# Side-chain replacements in a minibinder against a bacterial HPt domain-containing protein

The target is a bacterial HPt domain-containing protein.

Target sequence: MNFKELAENLYLDEDEYLELLVLFLETGTADLKKCLAAITAGDAEQAARAIHTFKGSSGNMGLTELYEGAIAAEKDIKNSRLEQGAQKIQPMLEKMDALDALVKAKNSGPSA

Starting binder sequence: SLAERVAEVAREFLKNVEPVDEYIEQLKEAAQDFLDDGEENFEYYLARLYFRLKSAILRYRRMREIDPSVDPRIIEELEELEEKLEELQ

All structures and effects on binding are computed, and none is measured.

## The binding faces of helices 2 and 3

The first mutant carries two binder replacements, E to Q at position 29 and S to K at position 55, and is expected to be a much weaker binder than the start. Originally, E29 in helix 2 only grazes target H52, and S55 in helix 3 only grazes target L20. The mutant cannot be placed reliably on the target, so its contacts are unknown. A long, charged lysine may fit poorly beside that leucine.

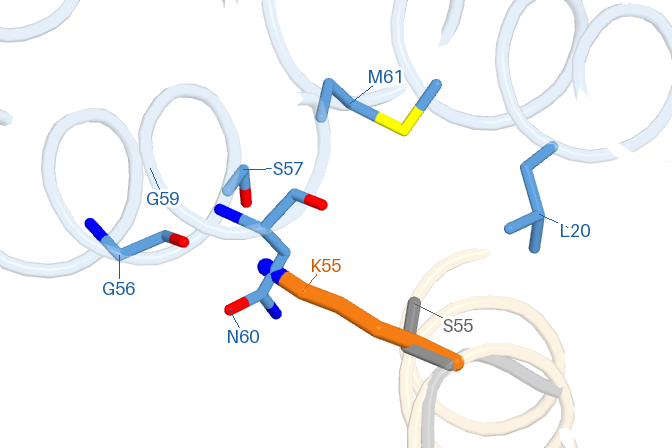
S to K at position 55, with the mutant laid onto the earlier pose, showing the old side chain in gray, the new one in orange and target L20, S57, N60 and M61 among the residues in blue. Throughout, dashed lines are the polar contacts of just the one model drawn; the text counts only contacts that most of the models share.

With R to L at position 48 and L to N at position 58, both in helix 3, predicted affinity falls steeply. Binder R48 originally rests on target T53, and L58 on target L12, E16 and L20. The mutant adopts another pose, with L48 against target N60 and N58 hydrogen-bonded to the backbone of target Y11. Losing a nonpolar contact with two leucines may contribute to the shift.

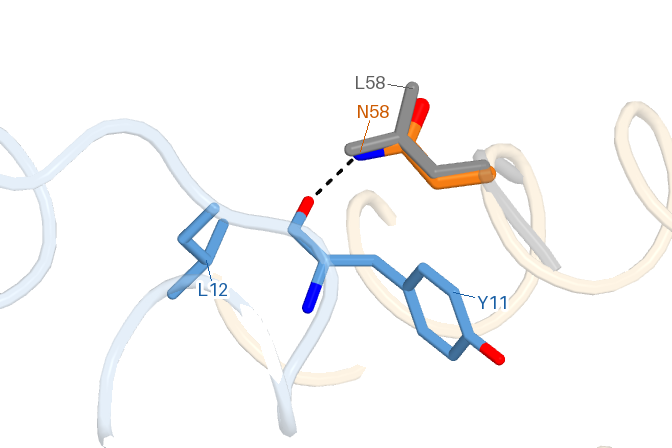
L to N at position 58 near target Y11 and L12, with the old binder laid onto the new pose.

Changing Y to M at position 44 and Y to F at position 45 gives a mutant far inferior by the score. Early in helix 3, Y44 lies against target T27, A30, D31 and K34 and hydrogen-bonds to D31, while Y45 hydrogen-bonds to target K34. M44 rests on target E26, T27 and A30, and F45 has no lasting contact. This charged surface probably suits the lost hydroxyl groups. The start remains the current lead.

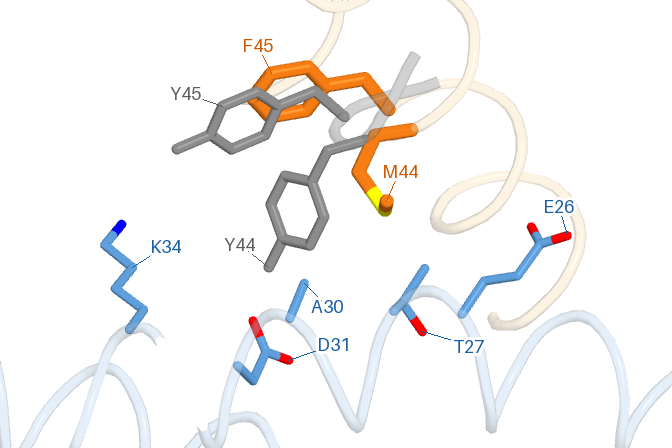
Y to M at position 44 and Y to F at position 45, with target E26, T27, A30, D31 and K34.

## The target's acidic stretch and its neighbors

The next mutant combines A to K at position 47 with L to Y at position 58, and predicted affinity rises. Where A47 only brushes target L23, E26 and T27, K47 forms a salt bridge with E26. Y58 keeps the leucine's contacts with target E16 and L20, gives up L12 and hydrogen-bonds to E19. Both helix 3 replacements thus find a glutamate partner, and either could account for the gain. This mutant becomes the current lead.

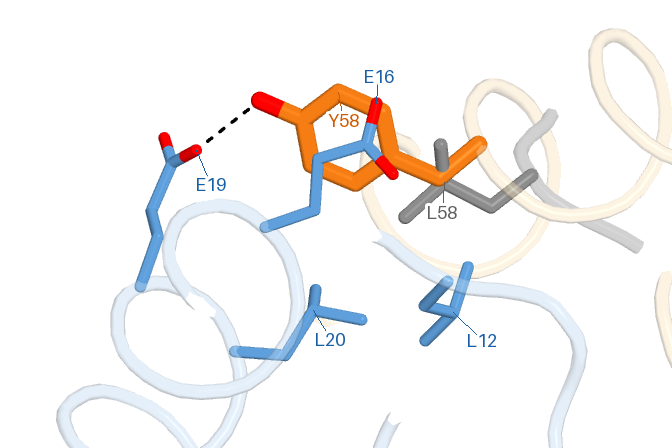
L to Y at position 58, with target L12, E16, E19 and L20.

On that background, Y to I at position 45 with R to H at position 62 is expected to give a weaker binder. I45 cannot make the tyrosine's hydrogen bond to target K34. In the current lead, R62, late in helix 3, rests on target Y11, bonds to its backbone and forms salt bridges with target D13 and E16. The shorter, mostly neutral H62 keeps only the Y11 contacts. A gained contact between binder Y23 and target N60 apparently does not compensate.

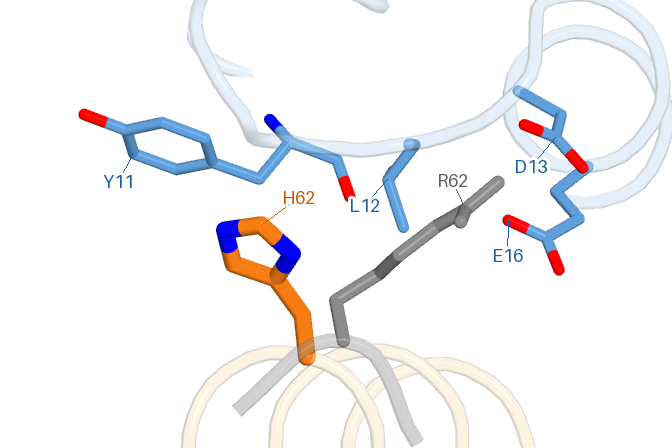
R to H at position 62, with target Y11, L12, D13 and E16.

Replacing K with Y at position 54, together with Y to L at position 58, makes predicted affinity fall sharply. The salt bridge from K54 and the hydrogen bond from Y58, both to target E19, disappear, and the binder sits differently. Y54 meets target L20, S57, N60 and M61, bonding to S57, while L58 moves to target L23, F24 and T27. These new contacts seem a poor substitute for the original arrangement.

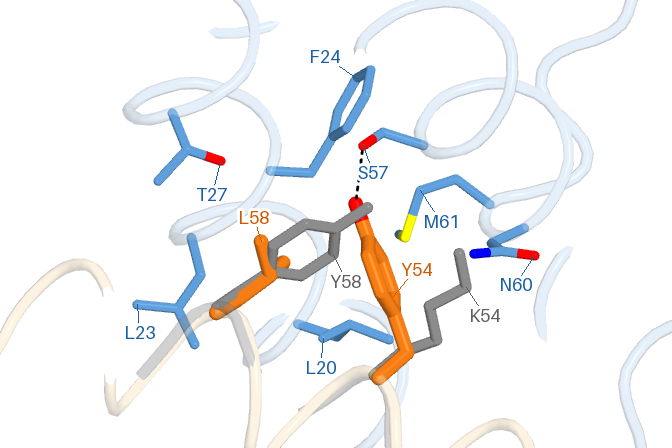
K to Y at position 54 and Y to L at position 58 near target L20, L23, F24, S57 and N60, with the old binder laid onto the new pose.

A mutant with R to Q at position 48 and Y to L at position 58 is inferior by the score. Position 48 leaves target T53 to touch T27 and hydrogen-bond to D31, and binder Y23 gains contact with target N60. L58 still touches target E16 and L20 but loses E19. This suggests that the tyrosine's hydrogen bond is useful, although the glutamine may share the cost.

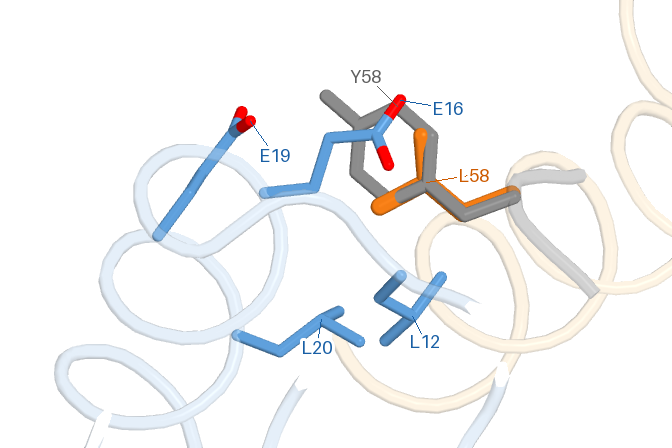
Y to L at position 58, with target L12, E16, E19 and L20.

## The center of the interface and its flanks

With Y to L at position 50 and R to H at position 52, the design is expected to be a stronger binder. In the middle of helix 3, either residue at position 50 only skims target L23. Binder R52 hydrogen-bonds to target S57 and the backbone of T53, whereas binder H52 merely brushes target N60. Meanwhile, binder F51 gains contact with target N60, and binder S55 hydrogen-bonds to it. Removing bulk may let the helix settle more favorably. Both replacements pass into the current lead.

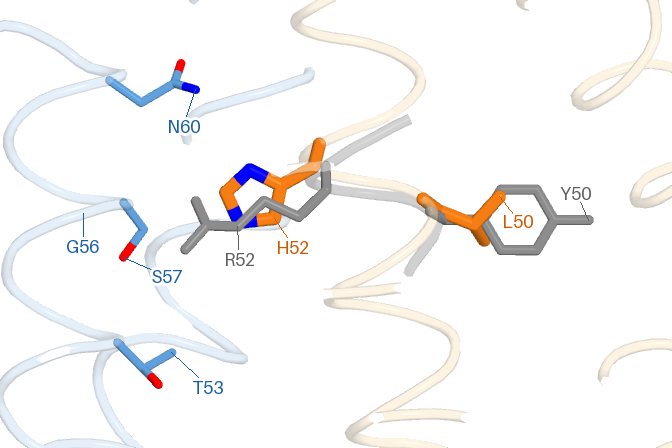
R to H at position 52 and Y to L at position 50, with target T53, G56, S57 and N60.

Pairing F to L at position 51 with K to L at position 54 leaves predicted affinity about level. F51 spans target L20, L23, F24, S57, N60 and M61, and L51 retains the nonpolar group of L20, L23 and F24. L54 still rests on target E19, without the lysine's salt bridge. Neither the ring nor that charge appears essential, unless the two effects offset each other. The current lead is kept.

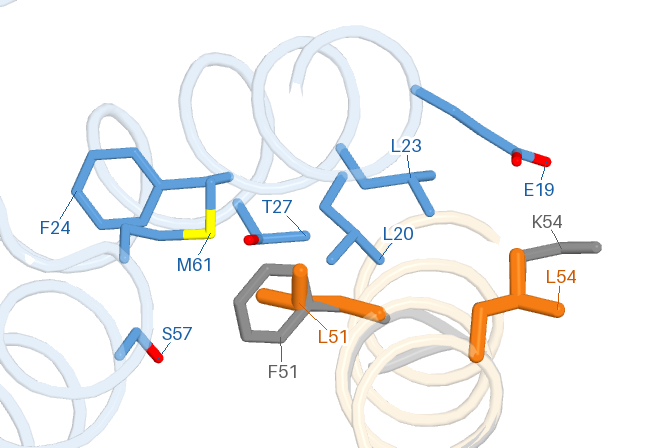
F to L at position 51 and K to L at position 54, with target E19, L20, L23, F24, S57 and M61.

After K to D at position 47 and Y to M at position 58, the mutant is far inferior by the score. D47 puts a negative charge beside target E26, turning a salt bridge into a likely repulsion. M58 touches target L12 and L20 but lacks the tyrosine's bond to target E19. The hydrogen bonds from binder S55 to target N60 and from binder R62 to target Y11 also vanish.

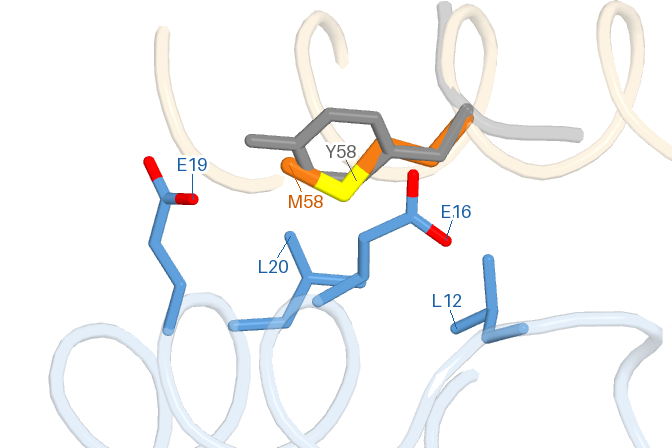
Y to M at position 58, with target L12, E16, E19 and L20.

The replacements L to I at position 50 and R to K at position 59 yield a mutant roughly equal by the score, and neither is carried forward. Position 50 still just grazes target L23, and K59 loses the arginine's contact with target L12. Binder S55 also lets go of target L20 and N60, and binder R62 loses its salt bridge with target D13. The contacts do not explain why these losses cost so little.

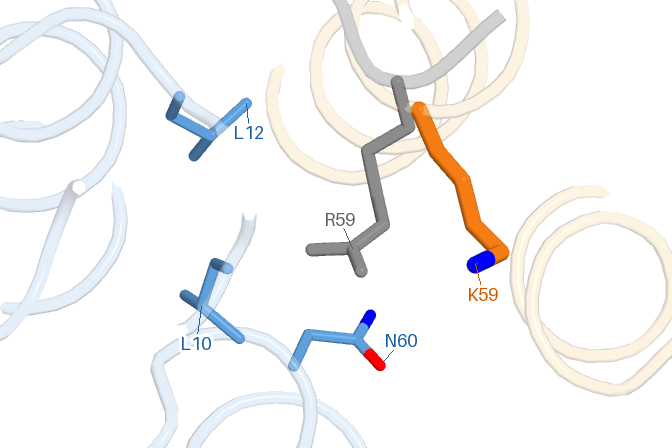
R to K at position 59, with target L10, L12 and N60.

When D to E at position 36 accompanies S to A at position 55, predicted affinity falls. In helix 2, D36 has no stable partner and E36 scarcely reaches target R49. A55 stays against target L20 but has no hydroxyl for target N60. That lost hydrogen bond is the clearest change, yet the previous mutant loses it without evident cost, so it is probably only part of the explanation.

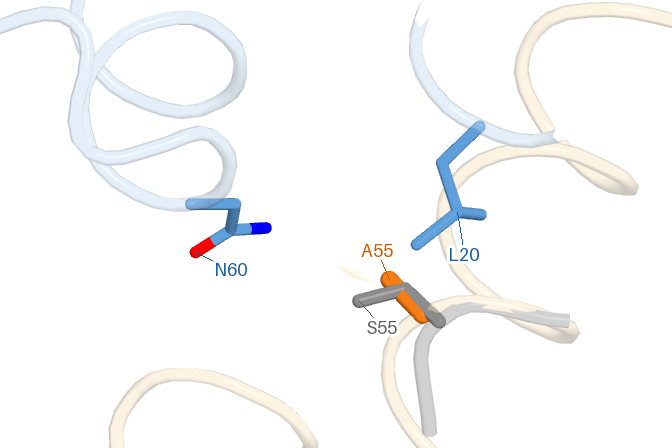
S to A at position 55, with target L20 and N60.

The mutant bearing E to D at position 29 and H to I at position 52 is expected to be a far weaker binder. In the current lead, binder E29 hydrogen-bonds to target H52, which the shorter D29 presumably cannot reach. Binder I52 loses the histidine's light touch on target N60, and binder F51 and S55 also part from that asparagine. Weakening contacts on two helices at once may explain the size of the drop.

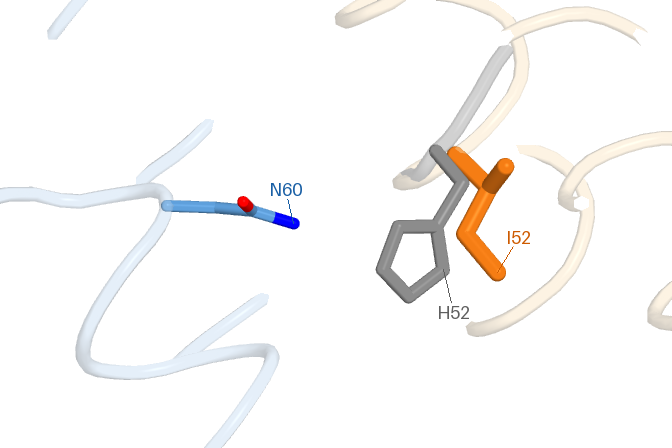
H to I at binder position 52, with target N60.

## The aromatic contacts of helix 3

Introducing Y to P at position 44 and L to F at position 81 makes the design inferior by the score. Y44 covers target T27, A30 and D31 and hydrogen-bonds to D31, whereas P44 hardly reaches T27. Binder R48 picks up target T27 and a salt bridge with D31, apparently without making up the difference. Position 81, in helix 4, has no persistent target contact either way, though it could affect the fold.

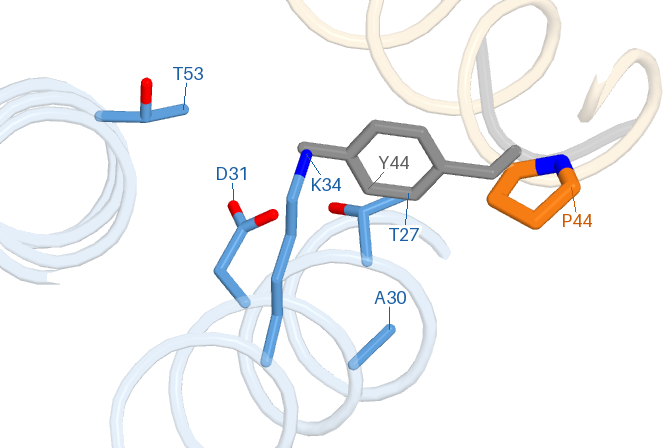
Y to P at position 44, with target T27, A30, D31, K34 and T53.

With Q to E at position 32 and Y to E at position 44, predicted affinity falls. Neither residue at position 32, in helix 2, holds a target contact. E44 forms a salt bridge with target K34, but gives up the tyrosine's packing and sits near the like-charged target D31. Binder R48 shifts from target T53 to T27 and D31, close to the positive K34, and binder F51 and S55 lose target N60. These adjacent opposite charges on the target may suit a neutral hydrogen-bonding partner better.

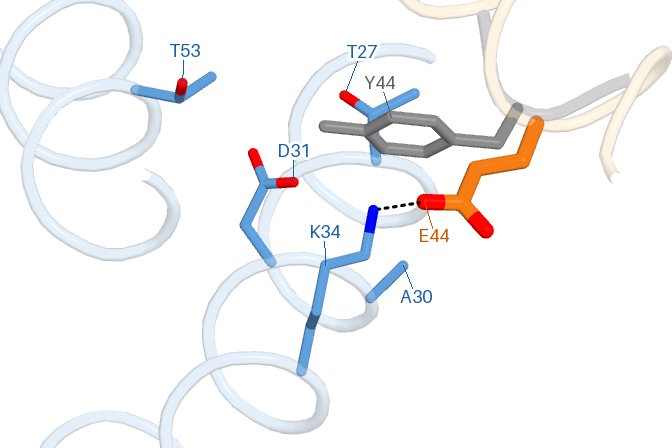
Y to E at position 44, with target T27, A30, D31, K34 and T53.

A mutant with F to W at position 51 and S to N at position 55 is expected to be a much weaker binder. W51 keeps the phenylalanine's contacts except target S57 and adds a hydrogen bond to the backbone of target L20. N55 touches target L20 but lacks the serine's bond to N60, and binder R48 moves from target T53 to T27. Two larger side chains a helical turn apart may crowd the center.

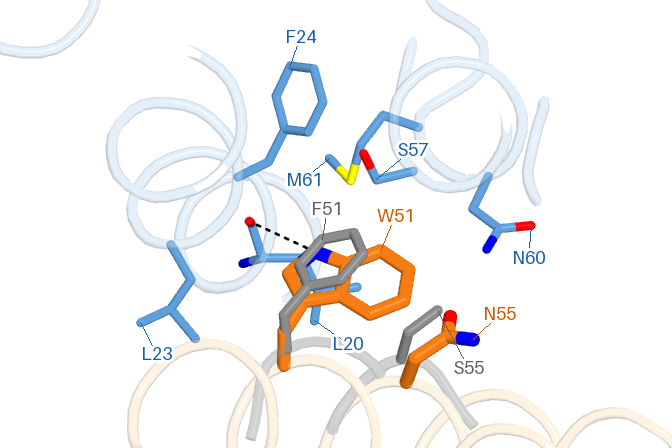
F to W at position 51 and S to N at position 55, with target L20, L23, F24, S57, N60 and M61.

## The whole interface

The best design carries A to K at position 47, Y to L at position 50, R to H at position 52 and L to Y at position 58. It is expected to be a far stronger binder than the start, and its interface is modelled with confidence.

Final binder sequence: SLAERVAEVAREFLKNVEPVDEYIEQLKEAAQDFLDDGEENFEYYLKRLLFHLKSAIYRYRRMREIDPSVDPRIIEELEELEEKLEELQ

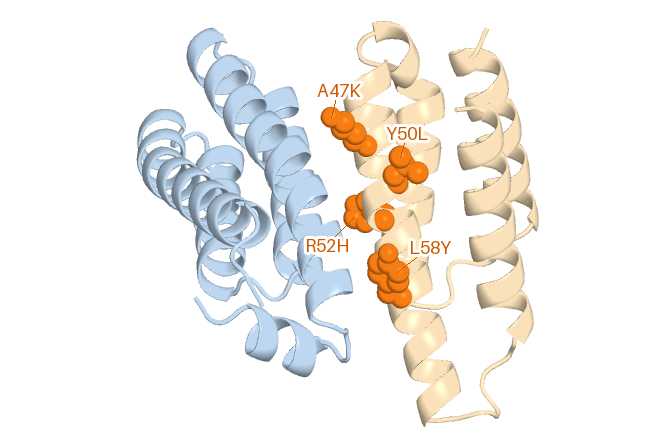
The final complex, with the target in pale blue, the binder in pale orange and the side chains that differ from the start as orange spheres.

Every mutant holds two replacements, so preferences at single positions are inferences. The predictions favor a helix with a nonpolar center and polar partners for the surrounding acidic residues. At binder position 51, phenylalanine covers target L20, L23 and F24, and leucine appears tolerated. Around it, the favored binder residues are Y44 for target D31, K47 for target E26, Y58 for target E19 and L20, and R62 for target Y11, D13 and E16. The salt bridge from binder K54 seems less important.

Near target N60, the predictions favor a small serine at binder position 55 and histidine at 52. Helix 2 adds binder Y23 and Q26 against that asparagine, both untested by replacement, and a glutamate at 29 long enough to reach target H52. The predictions disfavor negative charge facing target E26 or D31, larger side chains at binder position 55, and loss of the hydrogen-bonding tyrosines at 44 and 58.